# Designing a minibinder for a Streptomyces helix-turn-helix protein

The target is a helix-turn-helix domain containing protein from Streptomyces acidiscabies.

Target sequence: MTLDQVARQAGVGIGTLYRHFPSREALVEALYREEVEQLCASVDTLLAQLRPDLALRSWMDHFADYVEAKREMGDALRALIDTGVVTAATSRERLAGALRHLLAAGAADGTLRADLRAEDMVTAVVGMVSATAIAGGREQLGRLFDLMLDAARGRVGEHGT

Starting binder: MSSFDEALILYFLWKMSKSPKIKKRLAKAFERAVRELIKEYDETGDDDIKDEMKILVNIMLPF

Modelled complex:
């Protein structure tokens, strides 16, 4: 199948494709930026529309959807990591960076605890998504995310909501 | 065009289109590219192959 045939199946004009891919390096940079934007810009977009605590909860759903969308490539990705030649450390760091921004906003306006560590949140969210990656697991994941949000808001007071 | 390049292009096209057909092609092309990269790295130890493996991992954000 030719590149032109694939582009037509995708509904993408060949001129649009060439605008993004004058070289392999340009393609890689565009894809990398797109992935960072998808995860980091979703934080910024959510914070523009929602209180930080609600933005965090919505971001967890967006992250779960992001992982789900790539599930078909999961075995190959695991095979790459299993070589020991390359790691997911850069991916984890980017995720922590996005969450650090969100958590800082929540600490600043009081909707989230100020003592949260982004790295711990990454580990918890990634772990929950991985553990519920089975049929029907998305409902359980939602309940786990709700529990995580309750913990992230801090101690429930008799006089607060 | 290498299997690596094909996987990158299909990934871009899938992101632009959200097409289930392109996603299926991408999954197969990605698996092929990964398998070829691992084999070639095992045989050569070439840093360029390692760099391509790093690119796929960093773009796909495995967790």
């Amino acid at each position: 199948m030719t590149l032109d045939q694939v582009a037509r199946q995708a509904g993408v004009g060949i001129g649009t494709l060439y605008r993004h891919f004058p070289s392999r390096e340009a393609l890689v940079e565009a894809l990398y930026r797109e992935e960072v934007e998808q995860l980091c810009a979703s934080v910024d977009t959510l914070l523009a529309q929602l209180r930080p605590d609600l933005a965090l909860r919505s971001w967890m759903d967006h992250f779960a959807d992001y992982v789900e969308a790539k599930r078909e490539m999961g075995d190959a990705l695991r095979a790459l990591i299993d070589t020991g030649v390359v790691t997911a450390a850069t991916s984890r760091e980017r995720l922590a960076g996005a969450l650090r921004h969100l958590l800082a906003a929540g600490a600043a306006d009081g909707t989230l605890r100020a003592d949260l560590r982004a790295e711990d949140m990454v580990t918890a969210v990634v772990g929950m998504v991985s553990a519920t990656a089975i049929a029907g697991g998305r409902e359980q994941l939602g309940r786990l995310f709700d529990l995580m949000l309750d913990a992230a808001r801090g101690r429930v007071g008799e006089h607060g909501t | 065009m290498s299997s690596f390049d094909e996987a990158l292009i299909l990934y871009f096209l899938w992101k632009m289109s959200k097409s289930p057909k392109i996603k299926k092609r991408l999954a197969k092309a990605f698996e092929r590219a990964v398998r070829e990269l691992i084999k070639e790295y095992d045989e050569t130890g070439d840093d360029d192959i390692k760099d391509e493996m790093k690119i796929l991992v960093n773009i796909m954000l495995p967790f």

Every structure and binding verdict here comes from computation rather than experiment.

## Helix 3, its neighbours and the tail

Is the L10G/I55A/L61A candidate predicted to bind better than the starting design, our template?

Prediction: No, it is comparable, and the template stays. Binder position 10 only grazes the target either way. A55 nearly lets go of the target's V28, and A61, in the binder's tail, gives up target L39, Y66 and S91. Binder F4 and L8 now reach V28, which may offset these losses.

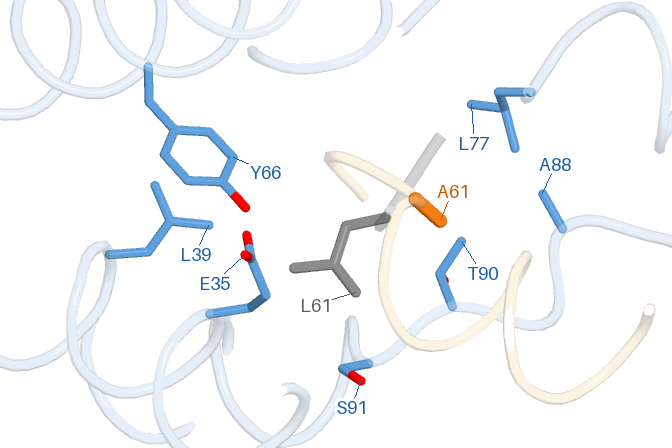
L61A near target L39, Y66 and S91, with the old side chain gray, the new one orange and target residues blue. The close-ups each come from a single predicted structure, whose polar contacts are dashed; some don't hold up in repeat predictions, and the text doesn't count them.

True or false: relative to the template, M53Q/L61R would favor binding.

Prediction: False; it strongly disfavors binding. The candidate has no reliable pose. In the template, binder M53 rests on the target's L80, V85 and V86, and L61 on its L39, Y66 and S91. Polar side chains probably suit these mostly oily surfaces poorly, though either swap could be responsible.

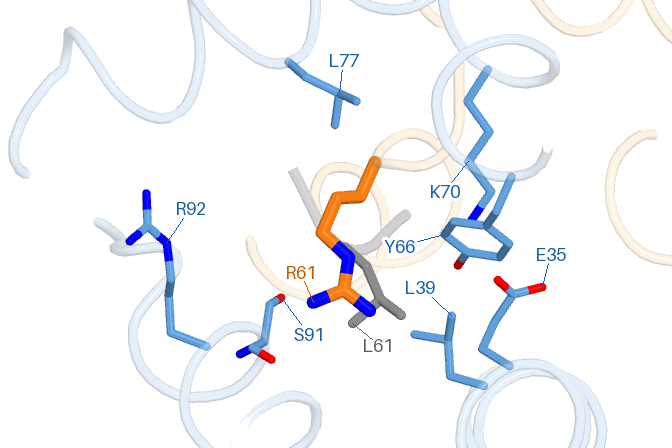
L61R laid onto the template's pose, near target L39, Y66 and S91.

Does K23Y/V34A/N58D reduce binding?

Prediction: No, it increases it, and this becomes the template. On binder helix 2, Y23 keeps lysine's hydrogen bond to the backbone of target A69 and adds one to that of E72. A34 leaves target A76 but still touches L80, which binder L56 now reaches too. On helix 3, D58 settles against target Y32, which asparagine only brushed. The three swaps share the credit.

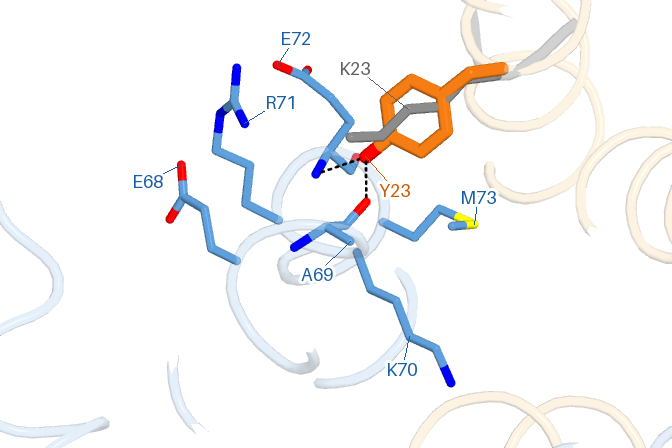
K23Y beside target A69, E72 and M73.

Does E6R/A34M/L56K leave binding unchanged?

Prediction: No, binding drops sharply, and no dependable pose emerges. Binder E6 has no steady partner in the template, while A34 and L56 both lie against the target's L80. Methionine may crowd that spot, or lysine may bring a charge against the leucine; the effects cannot be separated.

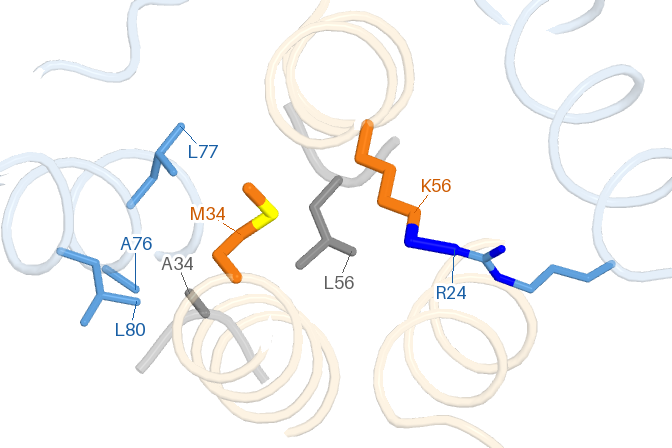
A34M and L56K near target A76, L77 and L80.

Gain, loss or no change from M60Y?

Prediction: Essentially no change, so methionine stays. At the end of binder helix 3, both residues lie against target M73 and L77 and hydrogen-bond through their backbone to K70. The site appears to have room for a ring, but the hydroxyl finds no partner.

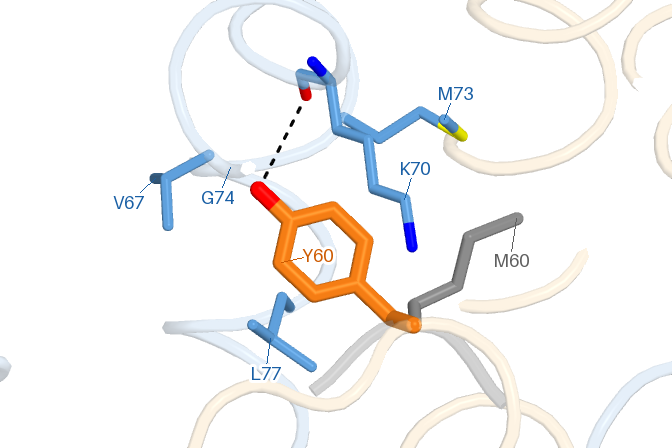
M60Y beside target K70, M73 and L77.

Is the P62A candidate predicted to be the better binder?

Prediction: No, it is far worse. The template's P62 sits against target L39 and Y66, whereas the alanine version cannot be placed with confidence. Proline restricts the backbone as well as offering a nonpolar surface, so it may hold the tail in a shape that fits.

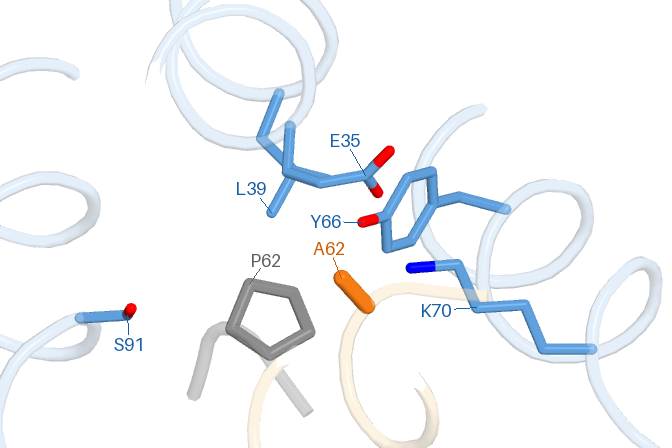
P62A laid onto the template's pose, near target L39 and Y66.

## Helix 1 and the R24 contact

True or false: L13I would favor binding.

Prediction: False; binding is about the same, and leucine stays. On binder helix 1, L13 spans target V6, A7, A10 and V12, while isoleucine keeps only A7. Binder M16 picks up V12, and Y23 gains a hydrogen bond to the backbone of target R71, perhaps making up the difference.

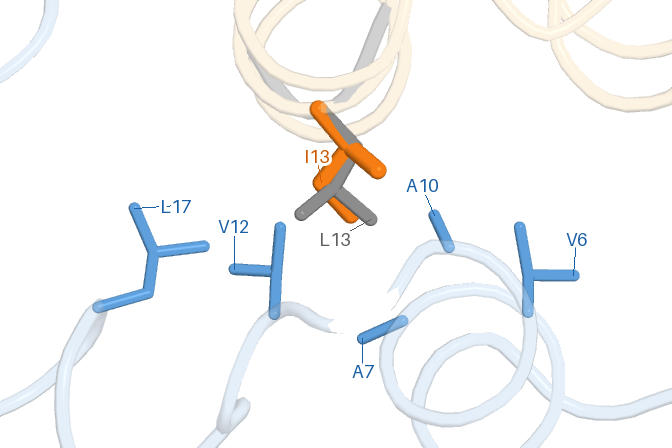
L13I among target V6, A7, A10 and V12.

Does E52L reduce binding?

Prediction: No, binding holds, and the template is unchanged. Binder E52, on helix 3, forms a salt bridge with target R24, which leucine hardly reaches. That bridge seems dispensable, possibly because binder D5 also pairs with R24.

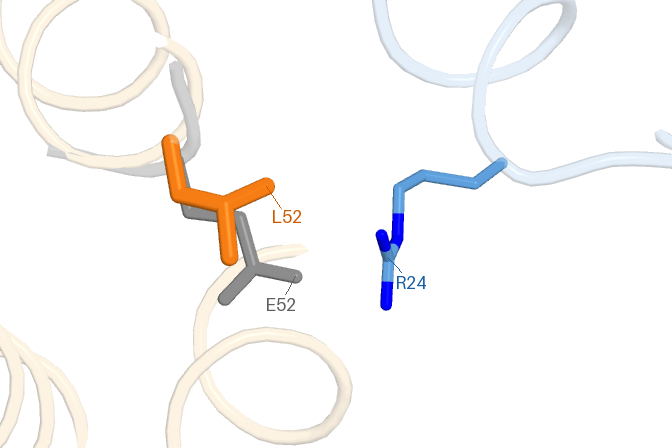
E52L beside target R24.

## Around the target's M73

Does I22V/M60F leave binding unchanged?

Prediction: No, binding goes up, giving a new template. Binder V22 touches target A10 just as isoleucine did. F60 covers target M73 and L77, though the backbone bond to K70 is absent from this model. Nearby, binder K54 and D58 gain hydrogen bonds to target T90 and Y32, respectively. A wholly nonpolar ring may suit position 60, but tyrosine brought no gain and I22V could contribute.

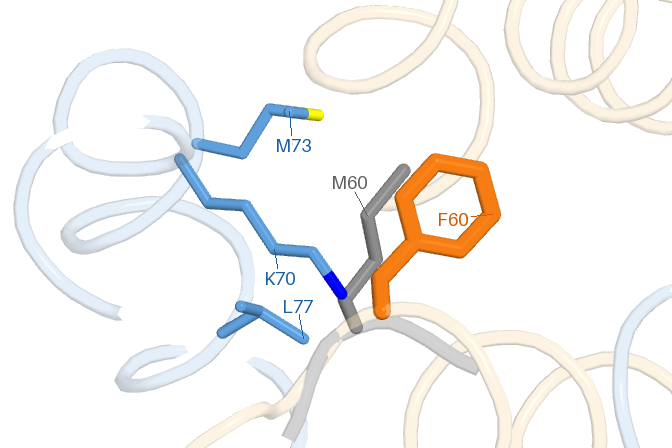
M60F beside target K70, M73 and L77.

Gain, loss or no change from A27D?

Prediction: A large loss. On binder helix 2, alanine and aspartate both merely skim target E72 and M73. Farther off, binder D58 loses its hydrogen bond to target Y32, and the tail loses contact with target A88 and V67. A larger, charged residue may unsettle the fit, and repulsion from E72 could add to that.

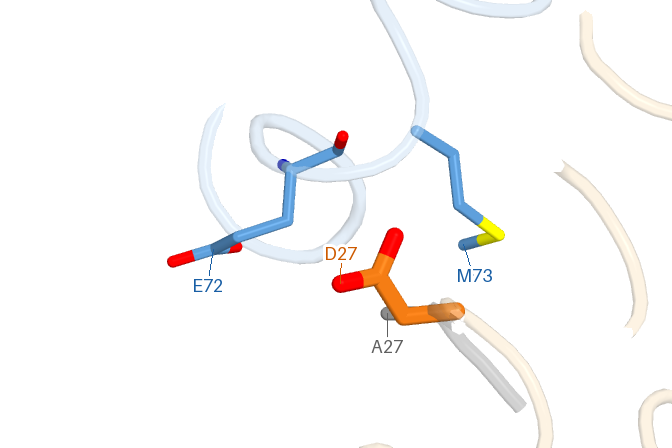
A27D next to target E72 and M73.

Is the L13M/D58N/F60V candidate predicted to be the better binder?

Prediction: No, it is worse. Binder M13 trades target V12 for A7. N58 loses aspartate's hydrogen bonds with target Y32 and R94, bonding to the backbone of A89 instead. V60 still reaches target M73 and L77, and regains the bond to K70, but offers less surface than a ring. Weaker anchoring of helix 3 is plausible, although no swap is isolated.

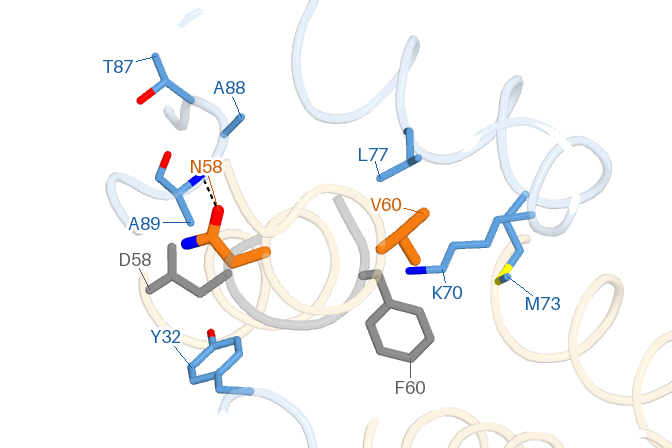
D58N and F60V near target Y32, K70, M73, L77 and A89.

True or false: A27K would favor binding.

Prediction: False; it disfavors binding. Lysine does lean on the target's E72, but forms no salt bridge, and binder D58 loses its hydrogen bonds with target Y32 and R94. Both charges fare worse than alanine, suggesting that position 27 prefers something small and neutral.

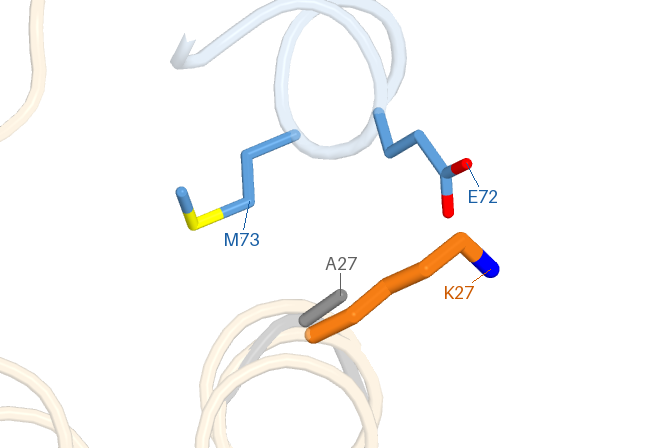
A27K next to target E72 and M73.

## The target's L31 surface and the binder's C-terminus

Does E6R/F12L reduce binding?

Prediction: Yes, it reduces it. On binder helix 1, R6 adds a hydrogen bond to the backbone of target M1, and L12 touches the same target residues as phenylalanine: L17, F21, L27 and L31. Binder I59 and L61 lose a contact with target V28 and a bond to S91, respectively. Leucine may fill the hydrophobic site less fully, but the contacts do not settle the cause.

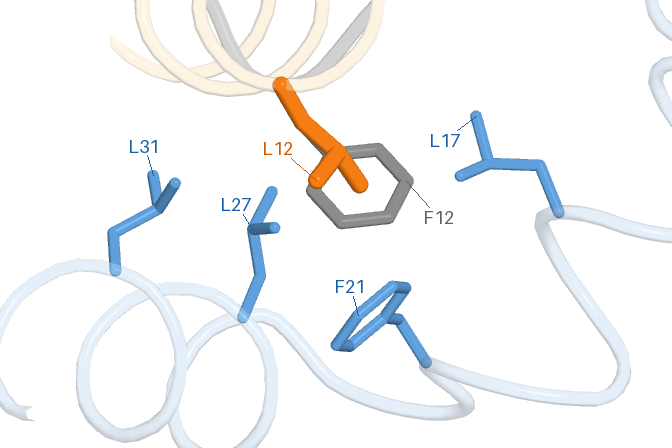
F12L among target L17, F21, L27 and L31.

Does F63Y leave binding unchanged?

Prediction: No, binding rises, and this candidate becomes the template. The binder's terminal ring keeps its contacts with the target's own F63 and V126, adds V67, and now hydrogen-bonds to S130. A few contacts elsewhere come and go. The added hydroxyl is the only chemical change, so it probably helps by finding a polar partner beside a hydrophobic site.

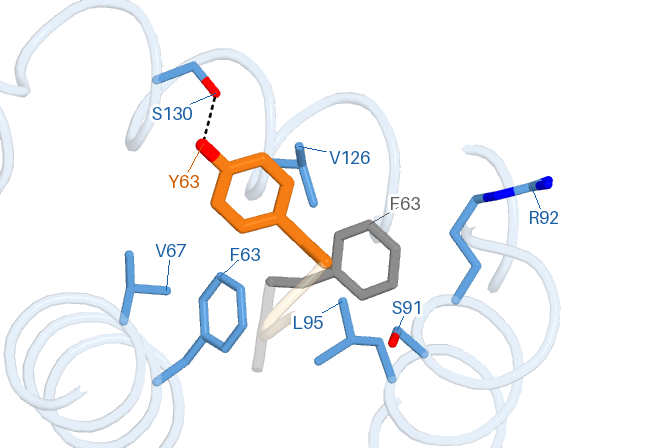
Binder F63Y among target F63, V67, V126 and S130.

Gain, loss or no change from Y11L/I59T?

Prediction: A large loss. Binder L11 still touches target L31 but cannot make tyrosine's hydrogen bond to E35. On helix 3, T59 keeps target L31 and Y32 while losing V28 and the backbone bond to K70. Both swaps shrink side chains that meet at L31, so either or both may loosen the middle of the interface.

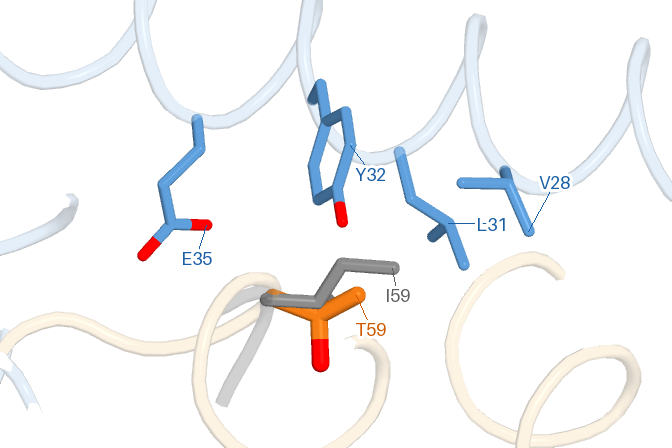
I59T near target V28, L31 and Y32.

Is the I55V candidate predicted to be the better binder?

Prediction: No, it is comparable, so isoleucine stays. Both side chains reach from binder helix 3 to the target's V28. Isoleucine's extra carbon apparently adds little, in keeping with the tolerance of alanine in the earlier triple swap.

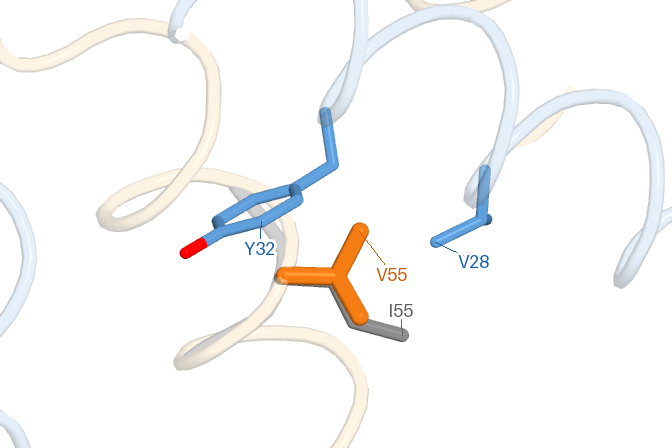
I55V beside target V28 and Y32.

## What the target wants

The best design carries I22V/K23Y/V34A/N58D/M60F/F63Y. It is predicted to bind far better than the start, with a confidently modelled interface.

Final binder: MSSFDEALILYFLWKMSKSPKVYKRLAKAFERAARELIKEYDETGDDDIKDEMKILVDIFLPY

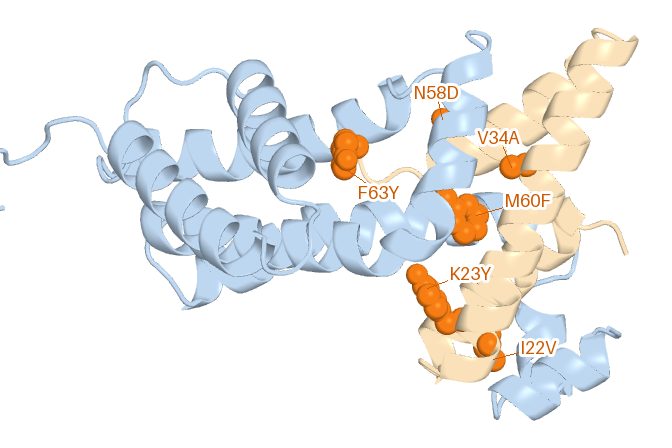
The final complex, with the target pale blue, the binder pale orange and side chains that differ from the start as orange spheres.

The predictions favor broad hydrophobic coverage with a few well-placed hydrogen bonds. Binder F12, Y11 and I59 gather around target L31, with Y11 also bonding to E35. Binder F30 and F60 cover target M73 and L77, while A34, M53 and L56 surround L80. Binder Y23 bonds to the backbone of target A69 and E72, and D58 to target T90 and R94. Support for these choices comes from modelled contacts and combined swaps.

Single swaps give firmer guidance: the predictions favor a small, neutral residue at binder position 27, proline at 62, and tyrosine at 63 to reach target S130. Positions 13 and 55 accept similar aliphatic residues, and 52 can do without its charge.

The changes to avoid, by these predictions, are either charge at binder position 27 and loss of proline 62. Less certainly, they include polar or charged residues at 53, 56 and 61, methionine at 34, and smaller side chains at 11, 12, 59 and 60.